# Changes to a nanobody against a Crp/Fnr family regulator

The target is a Crp/Fnr family transcriptional regulator from Hymenobacteraceae.

Target sequence: MDTLQQNILQKQFPQLEQPLLQEILQQSVLRQVEEGDEVLRSGQYIRSTILLLNGLLKVYREDDEGNEFLMYYLEPGNACALSIMCSARTEKSQIMAKAVEPSEVVLIPAQLSETWLGKYKTWQSFVIASYRQRFEELLQTLDSIAFKALDERLLFYLERHVKVRGTTIKLSHQQIADELNSSREVISRLLKKLEQTGALTLHRSYIEVHDLALV

Starting nanobody, numbered sequentially: EVQLVESGGGVVQPGGSLRLSCAASGFTFSIINMYWYRQAAGIERELIASIKKDGHTNYVDSVKGRFTISRDNSENTMYLQMNSLRAEDTGLYYCTAQREDDDDGFINIDIYWGQGTLVTVSS

Backbone model:
Amino acid sequence: MDTLQQNILQKQFPQLEQPLLQEILQQSVLRQVEEGDEVLRSGQYIRSTILLLNGLLKVYREDDEGNEFLMYYLEPGNACALSIMCSARTEKSQIMAKAVEPSEVVLIPAQLSETWLGKYKTWQSFVIASYRQRFEELLQTLDSIAFKALDERLLFYLERHVKVRGTTIKLSHQQIADELNSSREVISRLLKKLEQTGALTLHRSYIEVHDLALV
Amino acid sequence: EVQLVESGGGVVQPGGSLRLSCAASGFTFSIINMYWYRQAAGIERELIASIKKDGHTNYVDSVKGRFTISRDNSENTMYLQMNSLRAEDTGLYYCTAQREDDDDGFINIDIYWGQGTLVTVSS
């Protein structure tokens, strides 16, 4: 890597200690990738840690029909978290990555990046922060999926109640949440969303249903 | 099969000299980058010198001016000339080679290690 690339590396990874930055400069390979180029293919063993220096990568999976499911975008100054810990020769990658604009990636032999976990405290902190960020994003995605699925279940629950017991529902949000295996907070948000459409009205001690078909 | 074999280690007094060799086989030597690492007792391995396929060399500050790395592509051998040795130079010296995986691994870099040769600097 040359002097200009050294300056960019320091700028994008300012938290890394100087001895580590020098090892990266001496031990890593810089790759230029064009828009659309695959950086990581499904079924490939991963023996390098991938850092993004410039550009933007899409990290995704494919379903059985070839449809792409976006997991996240990797921005400069970050590592592909799976590439840090995916050193097993017994498992193949379940994810893909491609450049969505011209990009520069830094490739580090996985054996070296693993030894750095014991040698450089700033590397440890960087790796932990990378996984925490991915984990928080996955939690947000899981909440979104559960919320969408739960709205269909809530509508069915409300329709069944109205059919059997009338349009006045004298159940607490906690009671409804218990029946749907959800939290009171999630149910309250869904009910308020239905109120905003005009399908029901929320009162202090009961729910008045008008027309659930408005949804 | 890739093999790296170090030799030339031994016991030397402070201020003395040693020349380490790393004989490589199982790949095209002229297109790979080569490195020397040092491991003192109780310390993690440290990179001390490198020589790229194009001949460019780098050294850590603690050995700069005392150690010289070189390569002979016709003999598939890398060398480390160590002069003005100090007690803190004592350790196990490893050669390594890095090769880009040519199977289908755009992103993979394989690293190969020798078994190491011991250098002891003592009066």

All structures and binding effects described here are computed, not measured.

## Gln98Ile, Asp104Gly, Ile109Leu, Ile111Glu

Introducing these four changes is predicted to lower binding sharply from that of the starting design, which remains the parent. In the parent, binder Ile109 rests against target Val29, Leu107 and Pro109, and binder Ile111 against target Gln111 and Leu112. The mutant cannot be placed reliably, but a charge at 111 plausibly disrupts this largely nonpolar packing.

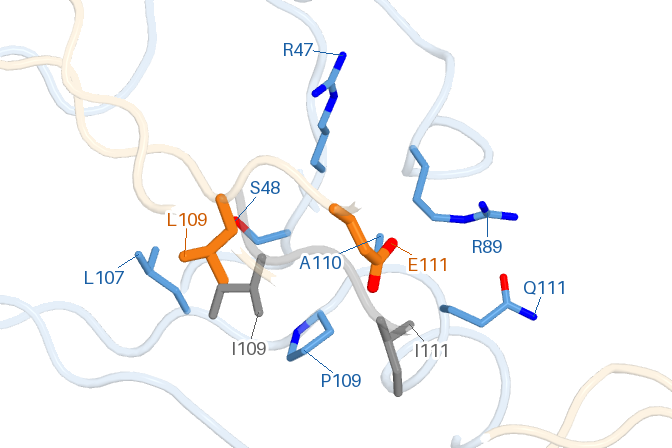
Ile109Leu and Ile111Glu near target Leu107, Pro109 and Gln111, with old side chains gray, new ones orange and target residues blue. The close-ups each come from a single predicted structure, whose polar contacts are dashed; the text goes by what most predictions agree on, which may be fewer bonds.

## Lys52Tyr, Glu100Gln, Phe106Tyr, Ile109Asn

If these changes are made, the parent is predicted to remain much the better binder. No dependable complex emerges. Possible costs include the salt bridge from binder Glu100 to target Arg31, the hydrogen bond from binder Lys52 to the target Gln26 backbone, and a polar amide in the nonpolar site of binder Ile109.

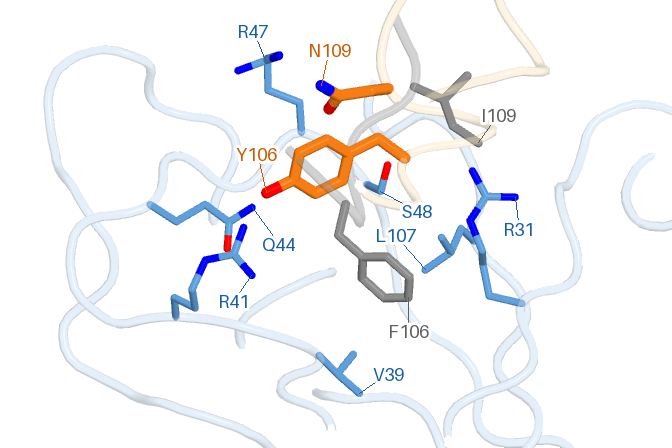
Phe106Tyr and Ile109Asn laid onto the parent's pose, near target Arg31, Val39 and Leu107.

## Phe106Gly, Asn108Asp, Ile109Val, Asp110Ile

According to the structural model, this combination leaves binding about the same, and it is not retained. Binder Val109, β-branched like isoleucine, still meets target Val29, Leu107 and Pro109. Glycine gives up the ring's packing on target Arg31 and Val33, and binder Ile110 touches target Arg47 without the former salt bridge. New contacts, including a backbone hydrogen bond from binder Gly105 to target Arg41, may compensate.

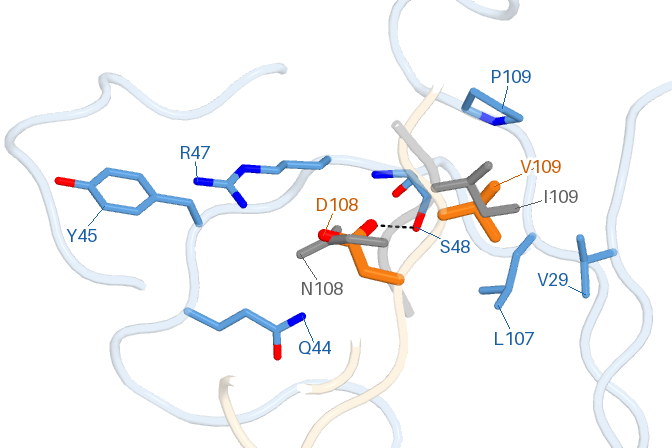
Ile109Val and Asn108Asp near target Val29, Arg47 and Ser48.

## Asp104Leu, Phe106Ala, Asn108Asp, Asp110Ile

This set is expected to weaken binding greatly, and its bound arrangement is uncertain. Asn108Asp and Asp110Ile are tolerated in the preceding mutant, so suspicion falls elsewhere. Binder Asp104 hydrogen-bonds to target Arg41 through its backbone, and leucine may favor another loop shape.

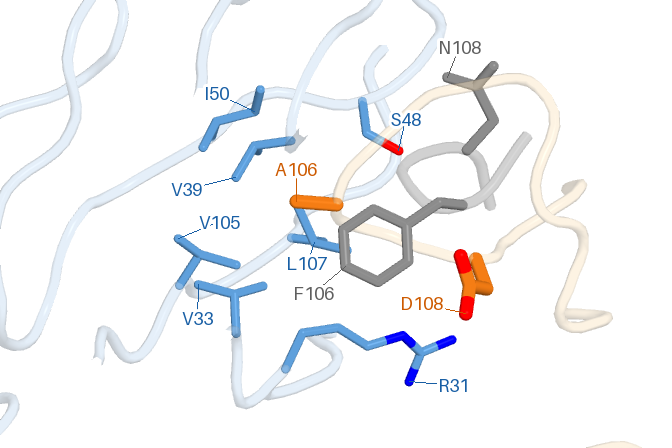
Phe106Ala and Asn108Asp laid onto the parent's pose, near target Arg31, Val33 and Ser48.

## Phe106Gln, Asn108Tyr, Ile109Tyr

Together, these changes severely impair predicted binding. The parent's Asn108 hydrogen-bonds to the target backbone at Tyr45, Arg47 and Ser48. Tyrosines here and at binder position 109 may be too bulky for so close an approach, although no reliable structure confirms this.

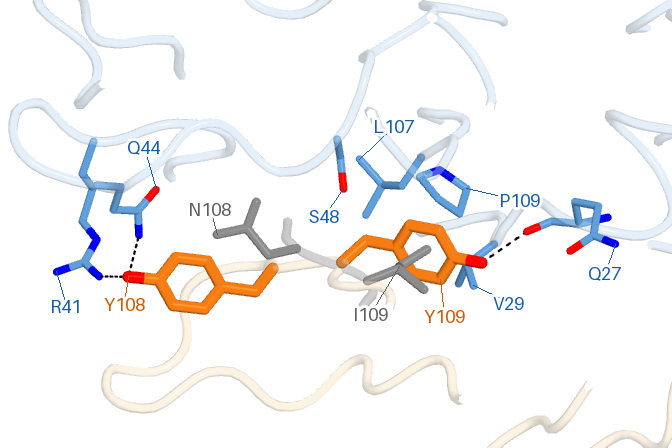
Ile109Tyr and Asn108Tyr near target Val29, Ser48 and Leu107.

## Ile107Pro, Ile109Leu, Ile111Glu

For this mutant, the modelled interface binds far worse and has no well-defined geometry. Proline replaces binder Ile107, which contacts target Val39, Gln44 and Leu107. However, Ile109Leu and Ile111Glu also occur in the first mutant, so they could account for the loss without proline.

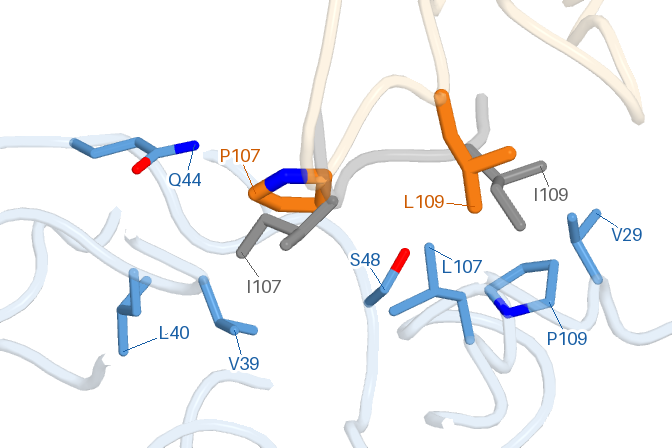
Ile107Pro and Ile109Leu near target Val39, Gln44 and Leu107.

## Gln98Ile, Phe106Ala, Ile107Pro, Ile109Val

Introducing these changes is predicted to raise binding greatly, and the mutant becomes the parent. Binder Ile98 keeps the contact with target Pro109 and adds Gln27. Binder Ala106 trades target Arg31 and Val33 for Val39 and Arg41, and its backbone hydrogen-bonds to target Gln44. Binder Pro107 lies against target Arg31, Val39 and Leu107, while binder Val109 adds target Ile108. Both lose backbone hydrogen bonds to target Ser48, but binder Asp102 gains a salt bridge to target Arg31.

Smaller side chains and a rigid proline may seat this CDR3 loop more closely, though no single change can be credited.

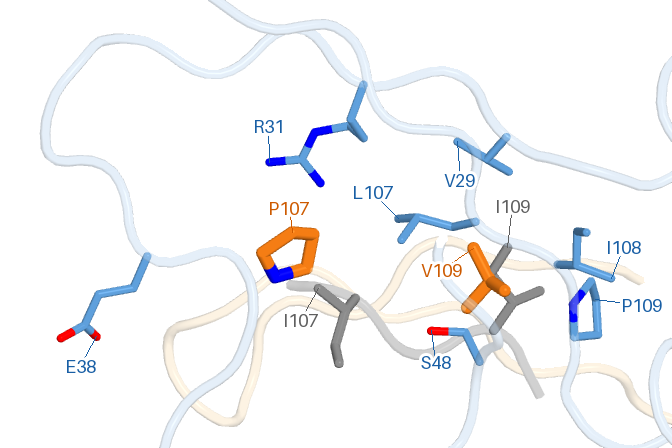
Ile109Val and Ile107Pro near target Val29, Arg31, Leu107 and Ile108.

## Ala106Gly, Asn108Asp, Asp110Ile

With these changes made, the parent is expected to stay the better binder. Glycine only grazes target Glu38 and Val39, losing alanine's packing and its hydrogen bond to target Gln44. The salt bridge to target Arg47 moves from binder position 110 to 108, which apparently does not offset the losses.

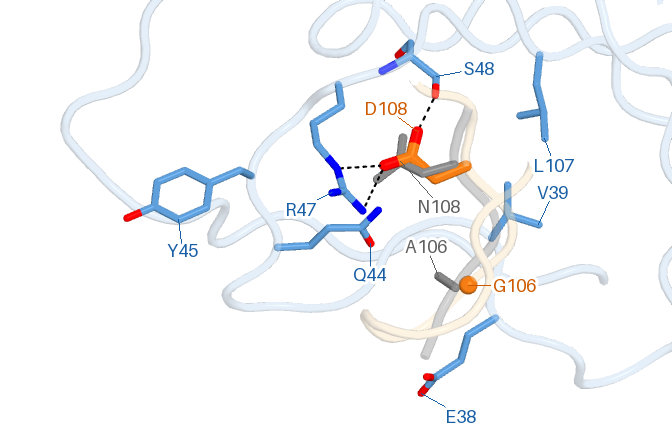
Asn108Asp and Ala106Gly near target Val39, Gln44 and Arg47.

## Glu100Asn, Asn108Ser, Val109Asp

According to the model, this trio decreases binding sharply and leaves no trustworthy pose. Burying aspartate against target Val29, Leu107, Ile108 and Pro109 is probably costly, and neutral asparagine cannot keep the salt bridge from binder position 100 to target Arg31.

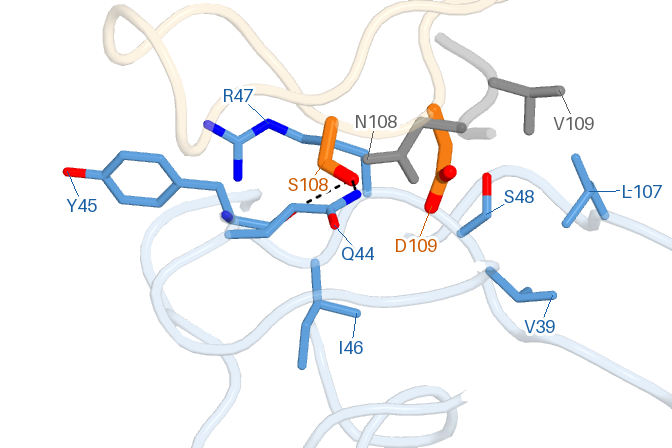
Val109Asp and Asn108Ser near target Arg47, Ser48 and Leu107.

## Glu100Arg, Asp101Ser, Pro107Arg

These changes are expected to weaken binding severely. The parent's Glu100 and Asp101 pair with target Arg31 and Arg47, respectively. The new contacts are unresolved, but removing both acids and adding arginines near target Arg31 likely turns attraction into repulsion.

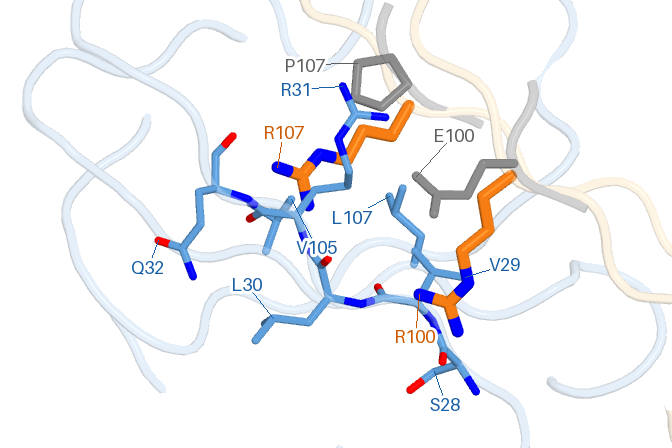
Pro107Arg and Glu100Arg laid onto the parent's pose, near target Val29 and Arg31.

## Ser50Trp, Asn58Leu, Asp104Ile, Asn108Asp

This combination greatly impairs computed binding, with no convincing placement on the target. Binder Ser50 and Asn58 both meet target Gln26, where tryptophan may not fit. Isoleucine also cannot keep the salt bridge that this parent's Asp104 makes with target Arg47.

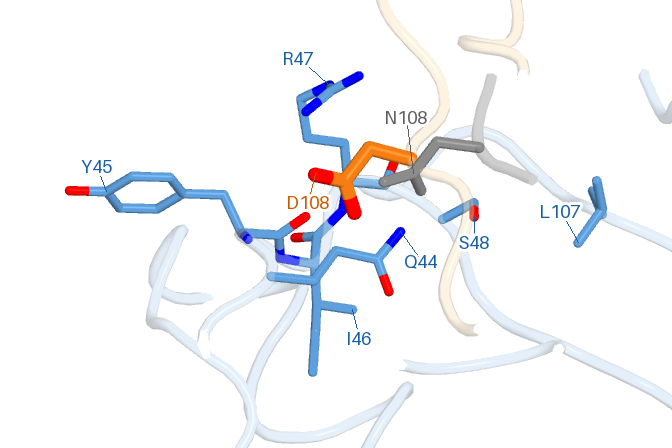
Asn108Asp laid onto the parent's pose, near target Tyr45, Arg47 and Ser48.

## Asn58Asp, Gly105Asn, Asn108Ile, Ile111Leu

For this mutant, the interface is predicted to bind far worse, and its contacts cannot be assigned. Binder Asn108 hydrogen-bonds to target Ser48 and the Tyr45 backbone. Isoleucine has no polar side-chain group to offer them, which is one possible cause among the four changes.

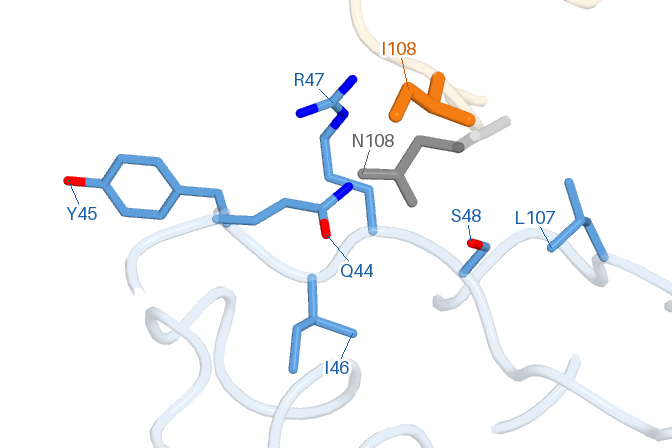
Asn108Ile laid onto the parent's pose, near target Tyr45 and Ser48.

## Tyr35Leu, Ser50Asn, Asp110Asn, Ile111Asn

Introducing this set is predicted to lower binding steeply, leaving the complex ill defined. Leucine lacks the hydroxyl of binder Tyr35, which hydrogen-bonds to the target Gln26 backbone. The asparagines at binder positions 110 and 111 remove a charge beside target Arg47 and may pack poorly against target Pro109 and Leu112.

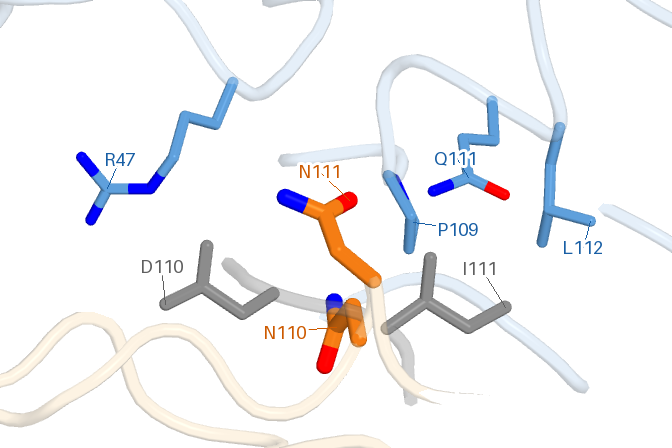
Ile111Asn and Asp110Asn laid onto the parent's pose, near target Arg47, Pro109 and Leu112.

## Tyr35Ser, Asn58Gln, Ala106Ile

With these changes, the parent is predicted to be outperformed, and the mutant replaces it. Binder Ser35 hydrogen-bonds to target Gln27 instead of the Gln26 backbone, while binder Gln58 maintains contact with target Gln26. Binder Ile106 extends the packing on target Val39 and Arg41 to Glu38 but loses the hydrogen bond to target Gln44.

In the binder's framework, Tyr37 gains a hydrogen bond to target Glu23, and binder Glu44 and Arg45 engage target Lys119. These gains may outweigh the bonds that binder Asn108 loses to the target backbone.

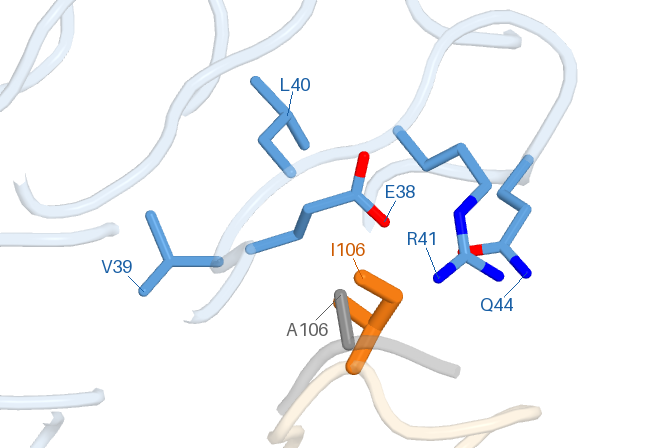
Ala106Ile near target Glu38, Val39 and Arg41.

## Ser35Leu, Asp103Glu, Ile106Leu, Asp110Met

According to the model, these changes decrease binding greatly. Binder Leu106 reaches further, to target Leu40 and Gln44, but binder Glu103 and Met110 both lack the aspartates' salt bridges to target Arg47. Binder Leu35 loses the hydrogen bond to target Gln27, and the framework contacts just gained disappear. The polar losses probably outweigh the added packing.

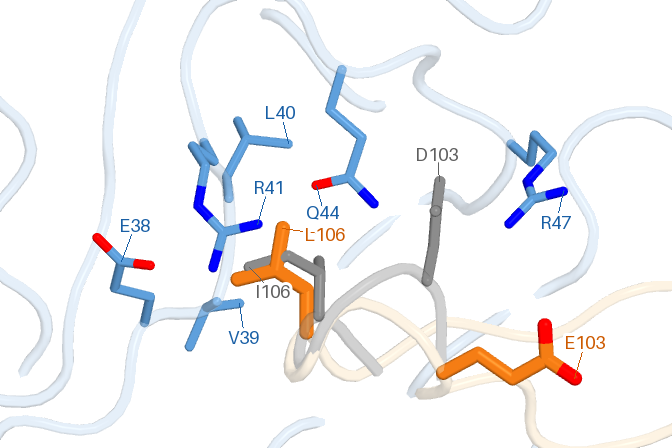
Ile106Leu and Asp103Glu near target Leu40, Gln44 and Arg47.

## Ile98Ala, Glu100Val, Ile106Phe

This trio is expected to weaken binding. Binder Ala98 no longer reaches target Pro109 and scarcely meets Gln27, while binder Val100 touches target Arg31 without pairing with its charge. Binder Phe106 shifts toward target Val33, Val105 and Leu107. Binder Pro107 and Val109 also lose some packing, suggesting a less snug loop.

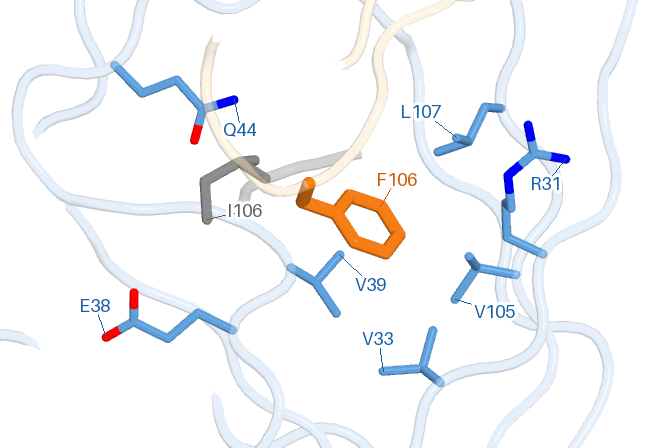
Ile106Phe near target Val33, Val39, Val105 and Leu107.

## Gln58Asn, Asp103Ser, Ile106Ala

These changes hardly move predicted binding, so the parent is kept. Binder Asn58 still meets target Gln26, and binder Ala106 retains target Val39 and Arg41. Binder Ser103 makes no lasting contact, but neighboring Asp104 takes up a salt bridge to target Arg47, possibly replacing the one lost.

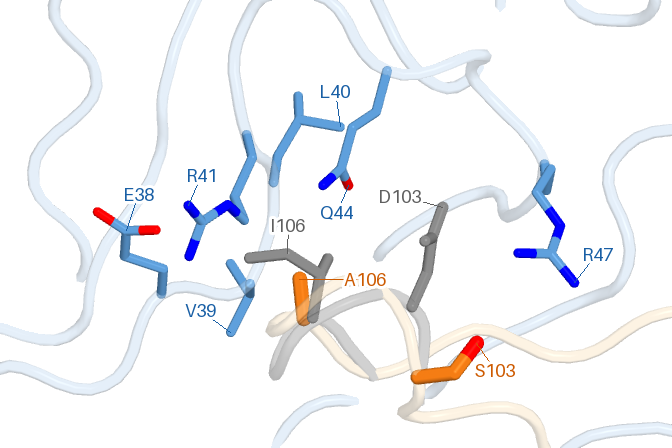
Ile106Ala and Asp103Ser near target Val39, Arg41 and Arg47.

## What the target wants from a binder

The best design carries Tyr35Ser, Asn58Gln, Gln98Ile, Phe106Ile, Ile107Pro and Ile109Val, and is predicted to bind far better than the start.

Final sequence: EVQLVESGGGVVQPGGSLRLSCAASGFTFSIINMSWYRQAAGIERELIASIKKDGHTQYVDSVKGRFTISRDNSENTMYLQMNSLRAEDTGLYYCTAIREDDDDGIPNVDIYWGQGTLVTVSS

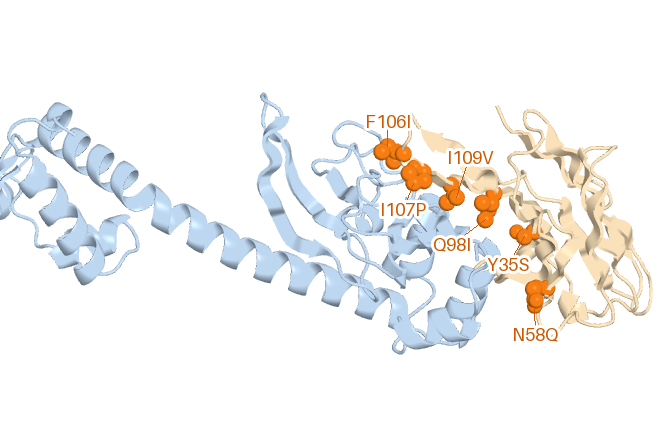
The final complex, with the target pale blue, the binder pale orange and side chains that differ from the start as orange spheres.

Because every mutant combines changes, preferences at single positions are inferences. The predictions favor compact nonpolar binder residues around target Val29, Val39, Leu107, Pro109 and Leu112: isoleucine at 98 and 111, proline at 107 and valine at 109. Binder position 106 accommodates either alanine or isoleucine.

They also favor an acidic CDR3, with binder Glu100, Asp101 through Asp104, and Asp110 facing target Arg31, Arg41 and Arg47, although some charges appear replaceable. Hydrogen-bonding side chains suit binder positions 35, 37, 50 and 52 along the target helix bearing Gln26 and Gln27, and binder position 108 beside target Ser48.

The predictions disfavor binder combinations that put polar or charged residues at 109 or 111, leucine or tyrosine at 109, bulky hydrophobic residues at 108, or leucine at 35. The same holds for those that replace Asp104 or bring arginines toward the target's own.